Mutational analysis of a minibinder against a Neisseriaceae single-stranded DNA-binding protein

Target sequence: MIDGVLSGKLLLPPKTMYTVRGTEYVIAKMTVYGYANSNLQVENLDGDIIAFDRAVCAELKNKKQGDVFSILGTITPILKKKPSTGQELPLTLYITARKLYDGYVTDQARGKGKIFQVLGC

Starting binder sequence: GKKEKIEELAEEAEEFVENYKSEEEAKRKINELEKKFLSVAESEEAREKIIEMFDIVRDALKIFSREDFKGIFNMLMAYLLDVLAEEQ

Here is the predicted structure of the unmutated complex.
Amino acid sequence: MIDGVLSGKLLLPPKTMYTVRGTEYVIAKMTVYGYANSNLQVENLDGDIIAFDRAVCAELKNKKQGDVFSILGTITPILKKKPSTGQELPLTLYITARKLYDGYVTDQARGKGKIFQVLGC
Amino acid sequence: GKKEKIEELAEEAEEFVENYKSEEEAKRKINELEKKFLSVAESEEAREKIIEMFDIVRDALKIFSREDFKGIFNMLMAYLLDVLAEEQ
């Protein structure tokens, strides 16, 4: 289990989902920022976000396409392969959102080489 | 003990998501997994979380591609396994 804080840009408006039994959850897609300066380049990654805590769902629903924000959550990196060829696809981060922060949590740190932190228990 | 049961749940969940061959089989295995998670839970809070997460699992199975479902499923199982491990 990986806990951490990620920053990124919302790619599409969030989708609010309701199951047949009425359980609410919110999904979103974001570009999770890597980091780049004159000495370091870490690639941006695709992020697939799910939220099911009611307060987090409410906050995520208020985000708009293009908004930049940060997420504290559980991170599951997935390296997918095409079934037919075995070709590796780009890494996708699956993120259970536990808390949102406005803007860049690491905005100041981007110029200092801080990109992503894994928050342990 | 409970730790061993949690490890068995994790293994069974991983085997299911990697290996199911049809939506029909997935629906059946999801129901079986939920019952096993509920049998390990000791509190009402854990049981409620299990019910809610498996409700989302069923919804995700019908809406998302297999790759996206796998990611969502793994996230939800990791959450539930942690809930069970921290239960008093």

The target was single-stranded DNA-binding protein from Neisseriaceae, and the binder was an 88-residue minibinder whose third and fourth helices lay against a surface of strands and loops. On helix 3, binder Asp55 and Asp59 made hydrogen bonds to a hydroxyl-bearing patch formed by target Thr19, Thr23 and Tyr25. Binder Met53, Ile56, Leu76 and Tyr79 gathered around Phe52 in a target loop. Helix 4 also touched target Met1, Ile50, Lys80, Tyr94 and Ile95.

All structures and outcomes described here were predicted by a model, and none came from experiment. Each variant was made from, and compared with, the best design up to that point, termed the current lead.

1. The double mutation A60Y/M75D was predicted to destabilize the complex with the target. Binder Ala60, on helix 3, had only grazed target Tyr25, whereas Met75, on helix 4, had rested against target Ile50, Tyr94 and Ile95. The variant could not be placed reliably. A bulky ring at position 60 or a charge beside nonpolar side chains may have been responsible, but the two effects were not separated.

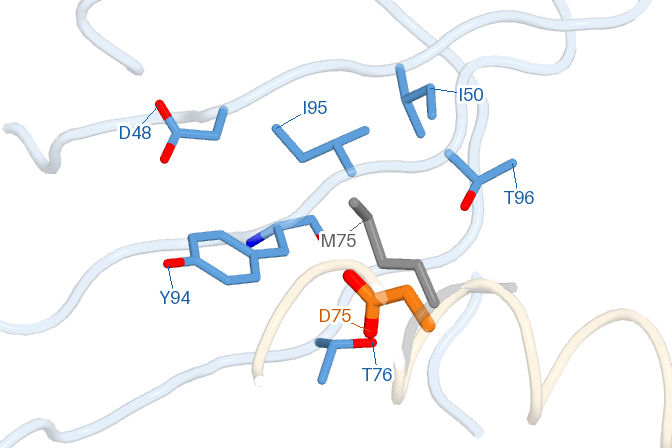
M75D laid onto the earlier design's pose, with the old side chain in gray, the new one in orange and target residues, including Ile50, Tyr94 and Ile95, in blue. Each close-up shows one of several predicted models, with close polar atoms joined by dashes; the text goes by what most predictions agree on, which may be fewer bonds.

2. With M53Y in the binder, the complex was expected to form less readily. Met53, on helix 3, had lain against target Phe52, and no dependable binding geometry emerged with tyrosine. The flexible methionine may have fitted that ring better than a rigid, hydroxyl-bearing aromatic could.

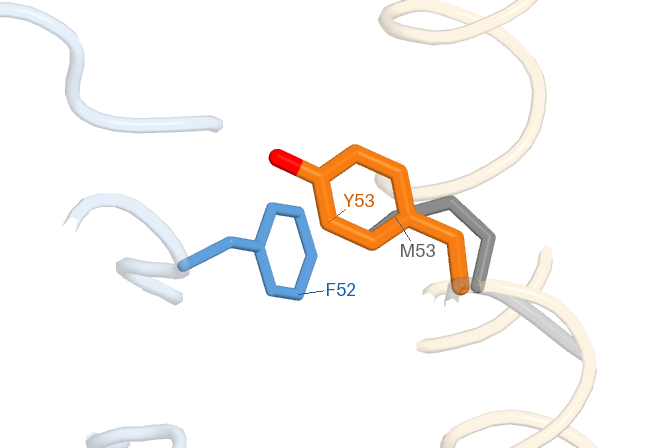
M53Y shown with target Phe52.

3. The binder was altered by I56F, and its modelled grip on the target loosened. Ile56, on helix 3, had nestled among target Thr23, Tyr25 and Phe52. The variant's placement was uncertain, although a phenyl ring was plausibly too large for a space already bordered by two aromatic residues.

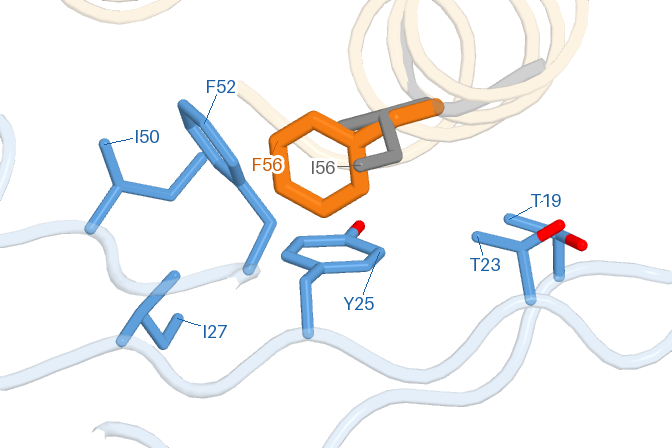
I56F superimposed on the earlier pose, with target Thr23, Tyr25 and Phe52.

4. With D68L, the design likely ranked alongside the current lead as a binder. Asp68, on helix 4, had sat near the like charge of target Asp48. Leucine would have removed that repulsion, but no reliable pose was available to show why no benefit followed. The mutation was not retained.

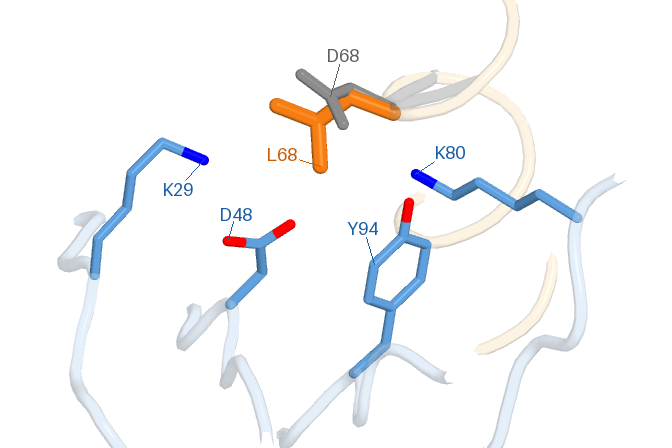
D68L laid onto the earlier pose, with target Lys29, Asp48, Lys80 and Tyr94.

5. According to the structural model, D82N decreased binding to the target. Binder Asp82, on helix 4, had contacted target Met1. Asparagine kept the shape while removing the charge, but the variant's orientation was unresolved, and the contacts did not explain the loss.

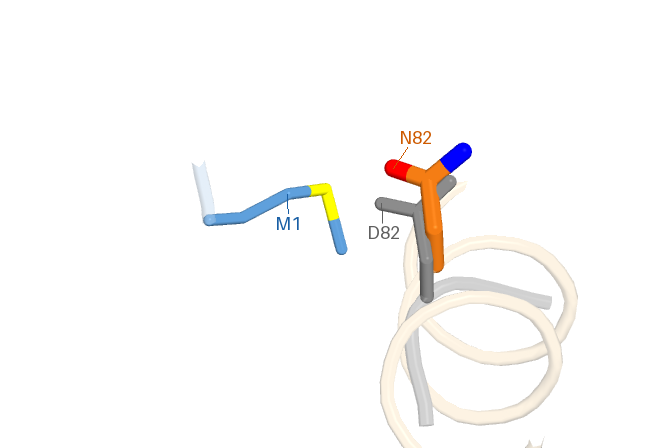
D82N shown with target Met1.

6. The mutation F54R was made in the binder, and the predicted outcome for binding was a decline. Phe54, on helix 3, had made no consistent contact with the target, and the variant lacked a trustworthy pose. The effect may have been indirect, since replacing an aromatic residue with a charged one can disturb a binder's own packing.

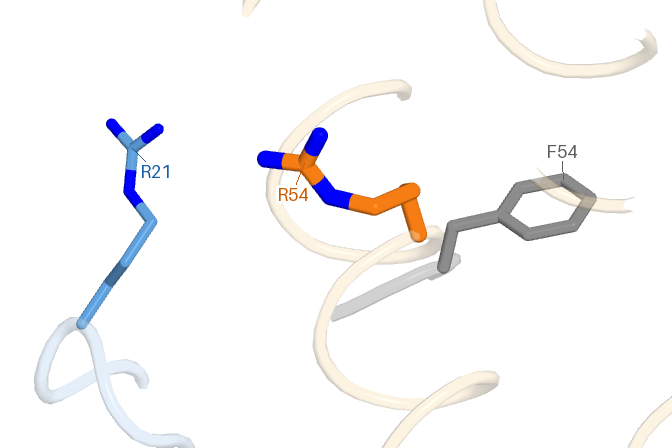
F54R shown with target Arg21.

7. The computed effect of D55N/D59Y was a less stable complex. On helix 3, binder Asp55 had hydrogen-bonded to target Thr19 and Thr23 and leaned on Arg21, while binder Asp59 had touched target Thr19 and hydrogen-bonded to Tyr25. The new contacts could not be established. Carboxylates are strong acceptors for hydroxyl groups, so this network may have suffered, though neither mutation was tested alone.

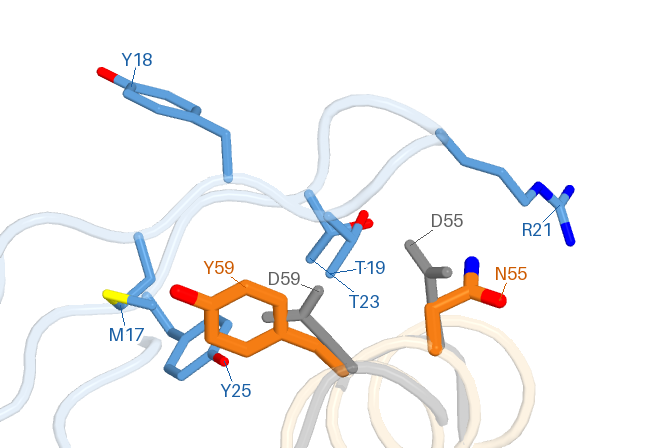
D55N/D59Y overlaid on the earlier pose, with target Thr19, Arg21, Thr23 and Tyr25.

8. When the binder underwent Y79N/D82E, the complex was predicted to form less readily. On helix 4, Tyr79 had met target Phe52, and binder Asp82 had met target Met1. The model did not settle on an arrangement for the variant. The short asparagine may have given up an aromatic contact without replacing it, but the longer acid at position 82 could also have contributed.

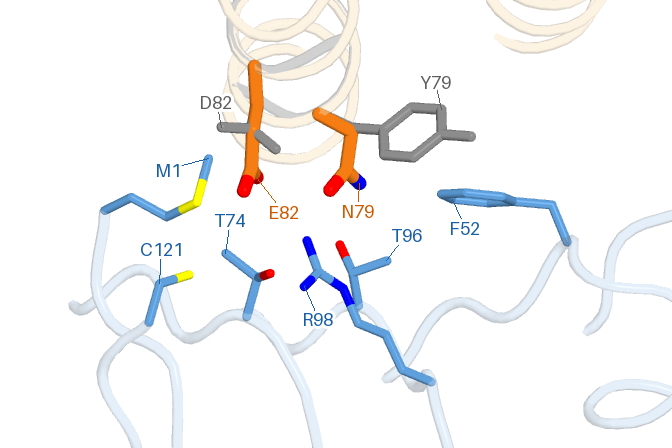
Y79N/D82E laid onto the earlier pose, with target Met1, Phe52, Thr96 and Arg98.

9. Altering the binder by E52D loosened its predicted hold on the target. Glu52, on helix 3, had only just reached target Thr23, and the variant was not positioned with confidence. So marginal a contact explained little, although aspartate's shorter reach or lower helix propensity may have mattered.

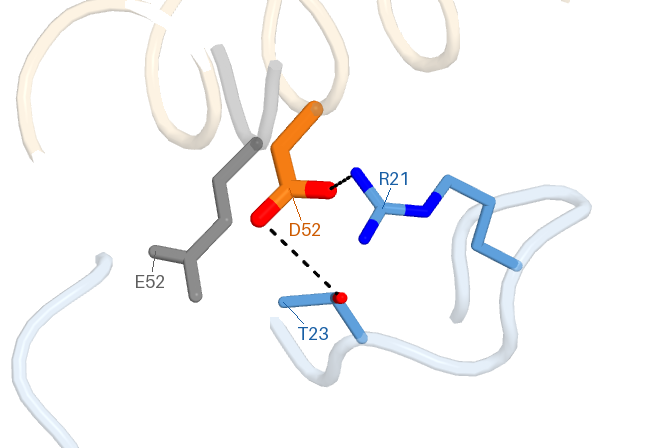
E52D shown with target Arg21 and Thr23.

10. With M75L, the design ranked below the current lead in predicted binding. Binder Met75 had lain across target Ile50, Tyr94 and Ile95, whereas the contacts of leucine remained undetermined. Hydrophobic character alone appeared insufficient here, perhaps because a branched side chain fitted poorly against the strands.

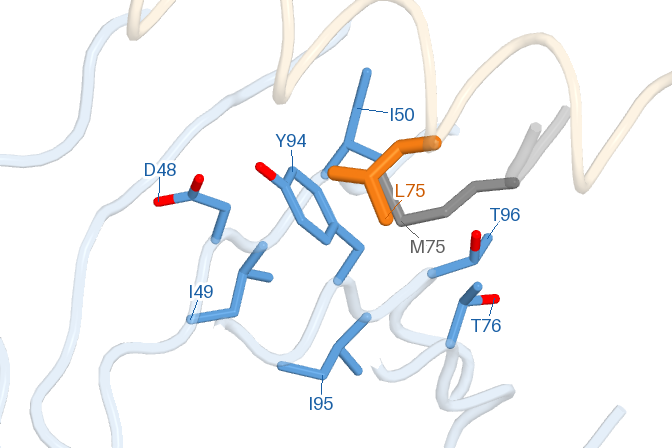
M75L shown with target Ile50, Tyr94, Ile95 and Thr96.

11. In the structural model, M75S increased binding to the target. The methionine's packing against target Ile50, Tyr94 and Ile95 gave way to a hydrogen bond between the backbone of binder Ser75 and target Thr96. A small, neutral side chain may have let helix 4 approach the strand, without the bulk of leucine or the charge of aspartate. This variant replaced the starting design as the current lead.

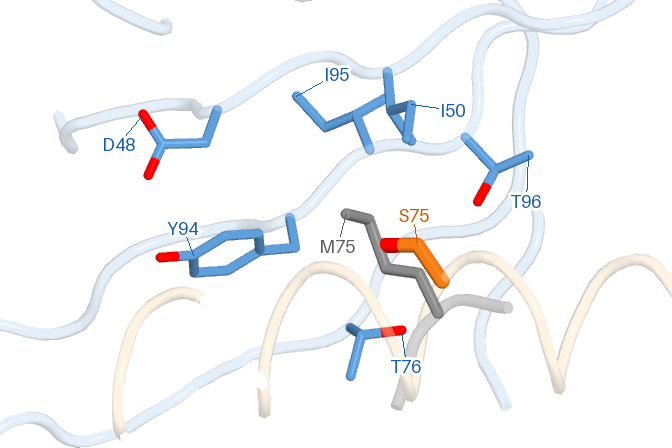
M75S shown with target Ile50, Tyr94, Ile95 and Thr96.

12. The mutation N74L was introduced, and the outcome for computed binding was an improvement. On helix 4, both asparagine and leucine merely brushed target Thr76 and Ile78, so the contacts did not account for the gain. Leucine's greater helix propensity or its nonpolar surface may have helped. The mutation was carried forward with M75S.

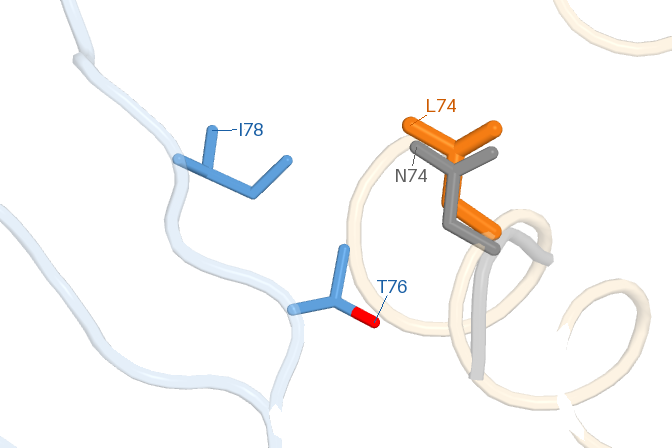
N74L shown with target Thr76 and Ile78.

13. The double mutation Y79E/D82R was predicted to stabilize the complex greatly. Binder Tyr79 had rested on target Phe52, whereas the glutamate hydrogen-bonded to target Thr74, lay against Thr96 and Arg98, and formed a salt bridge with Arg98. Binder Asp82 had been close to the like charge of target Asp3 in the current lead. The arginine instead packed against target Met1 and Arg98, despite sharing the latter's charge. Elsewhere, binder Ile56 gained contact with target Phe52, and binder Ser75 gained contact with target Tyr94 and a hydrogen bond to the Thr96 backbone. Long side chains reaching target Arg98 may have supplied what Y79N/D82E and D82N had not, but neither mutation could be credited alone. Both were retained.

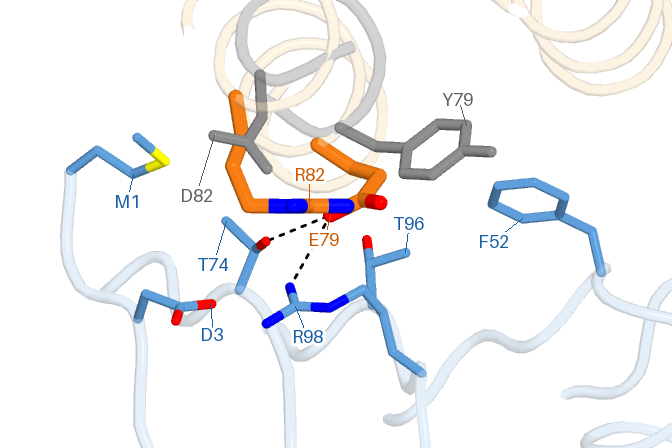
Y79E/D82R shown with target Met1, Asp3, Phe52, Thr74, Thr96 and Arg98.

14. After D59L/F64G, the complex was expected to form far less readily. Binder Asp59 had touched target Thr19 and Tyr25, hydrogen-bonding to the latter, and Phe64, in the binder loop between helices 3 and 4, had covered target Ile27. No convincing pose was obtained. Leucine could not supply that side-chain hydrogen bond, and glycine removed the ring while probably making the loop more flexible. Either or both may have caused the loss.

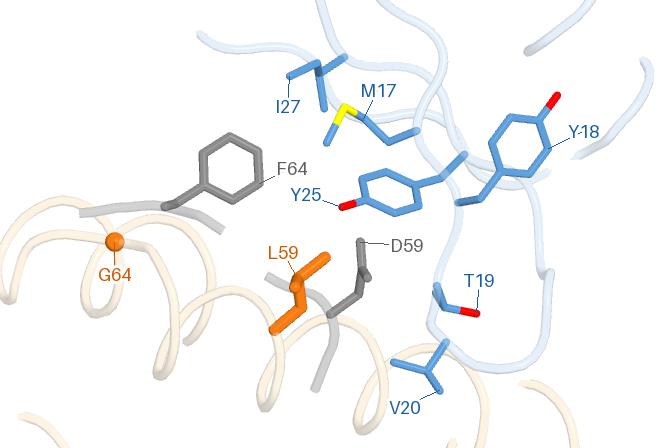
D59L/F64G shown with target Thr19, Tyr25 and Ile27.

15. The binder was altered by A60I/I72M, which tightened its modelled grip. On helix 3, Ala60 had scarcely reached target Tyr25, whereas isoleucine packed against it. On helix 4, binder Ile72 had skimmed target Ile50 and Tyr94, whereas methionine settled onto Tyr94. Binder Ala78 also gained contact with target Met1, while binder Ile63 lost contact with target Met17. Fuller nonpolar packing on the two tyrosines probably helped, although the contributions were not isolated. The variant became the current lead.

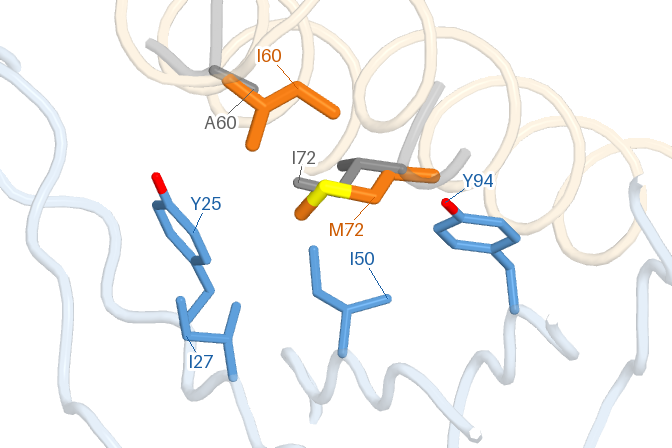
A60I/I72M shown with target Tyr25, Ile27, Ile50 and Tyr94.

16. With I60L, the design was predicted to bind about as well as the current lead. Binder Leu60 preserved the contact with target Tyr25 and added one with Ile50, without evident benefit. The position seemed to accept either medium-sized aliphatic residue, and isoleucine was kept.

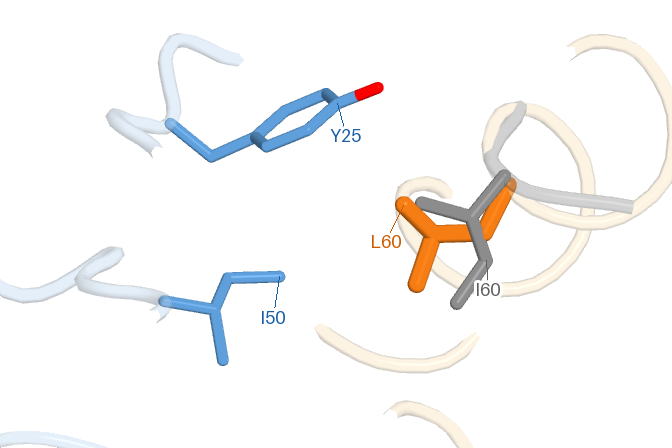
I60L shown with target Tyr25 and Ile50.

17. According to the model, M53D sharply decreased binding to the target. Binder Met53 had packed against target Phe52, which aspartate hardly reached, and binder Leu76 shifted from target Ile50 to Phe52. A short, charged side chain was presumably a poor partner for the ring. Together with M53Y, this suggested a preference for a flexible, nonpolar residue, and Met53 was kept.

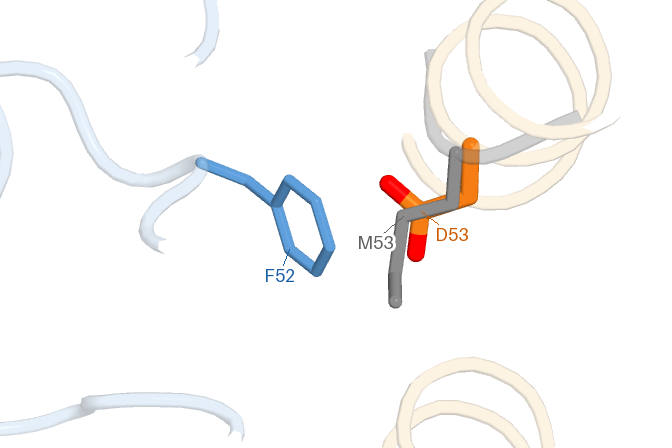
M53D shown with target Phe52.

The best design overall was variant 15, which carried A60I/I72M/N74L/M75S/Y79E/D82R. It ranked far above the starting design in predicted binding, and its interface was modelled with confidence.

Final binder sequence: GKKEKIEELAEEAEEFVENYKSEEEAKRKINELEKKFLSVAESEEAREKIIEMFDIVRDILKIFSREDFKGMFLSLMAELLRVLAEEQ

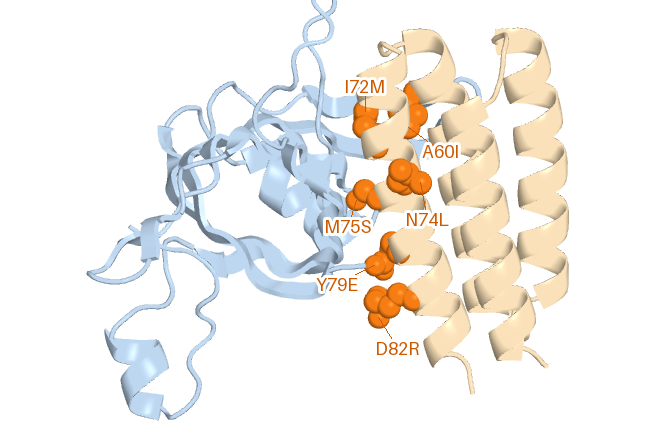
The whole final complex, with the target in pale blue, the binder in pale orange and the side chains that differ from the start as orange spheres.

On helix 3, the predictions favored aliphatic packing against the target's aromatic rings: methionine at binder position 53 for target Phe52, isoleucine at 56 between target Tyr25 and Phe52, and isoleucine or leucine at 60 for target Tyr25. They also favored keeping binder Asp55 and Asp59 for the hydroxyls of target Thr19, Thr23 and Tyr25, and binder Phe64 for target Ile27, although those three binder residues were changed only in double mutations.

On helix 4, the predictions favored a small, neutral, polar residue at position 75, where serine ultimately hydrogen-bonded to the backbone of target Tyr94 and Thr96. Leucine was preferred to asparagine at 74, and methionine at 72, introduced together with Ile60, covered target Tyr94. The largest predicted gain came from binder Glu79 and Arg82 as a pair, the first forming a salt bridge with target Arg98 and the second lying against target Met1 and Arg98.

The predictions disfavored tyrosine or aspartate at binder position 53, phenylalanine at 56, leucine at 75, asparagine at 82, a shorter acid at 52 and arginine at 54, as well as both variants that gave up the carboxylate facing target Tyr25.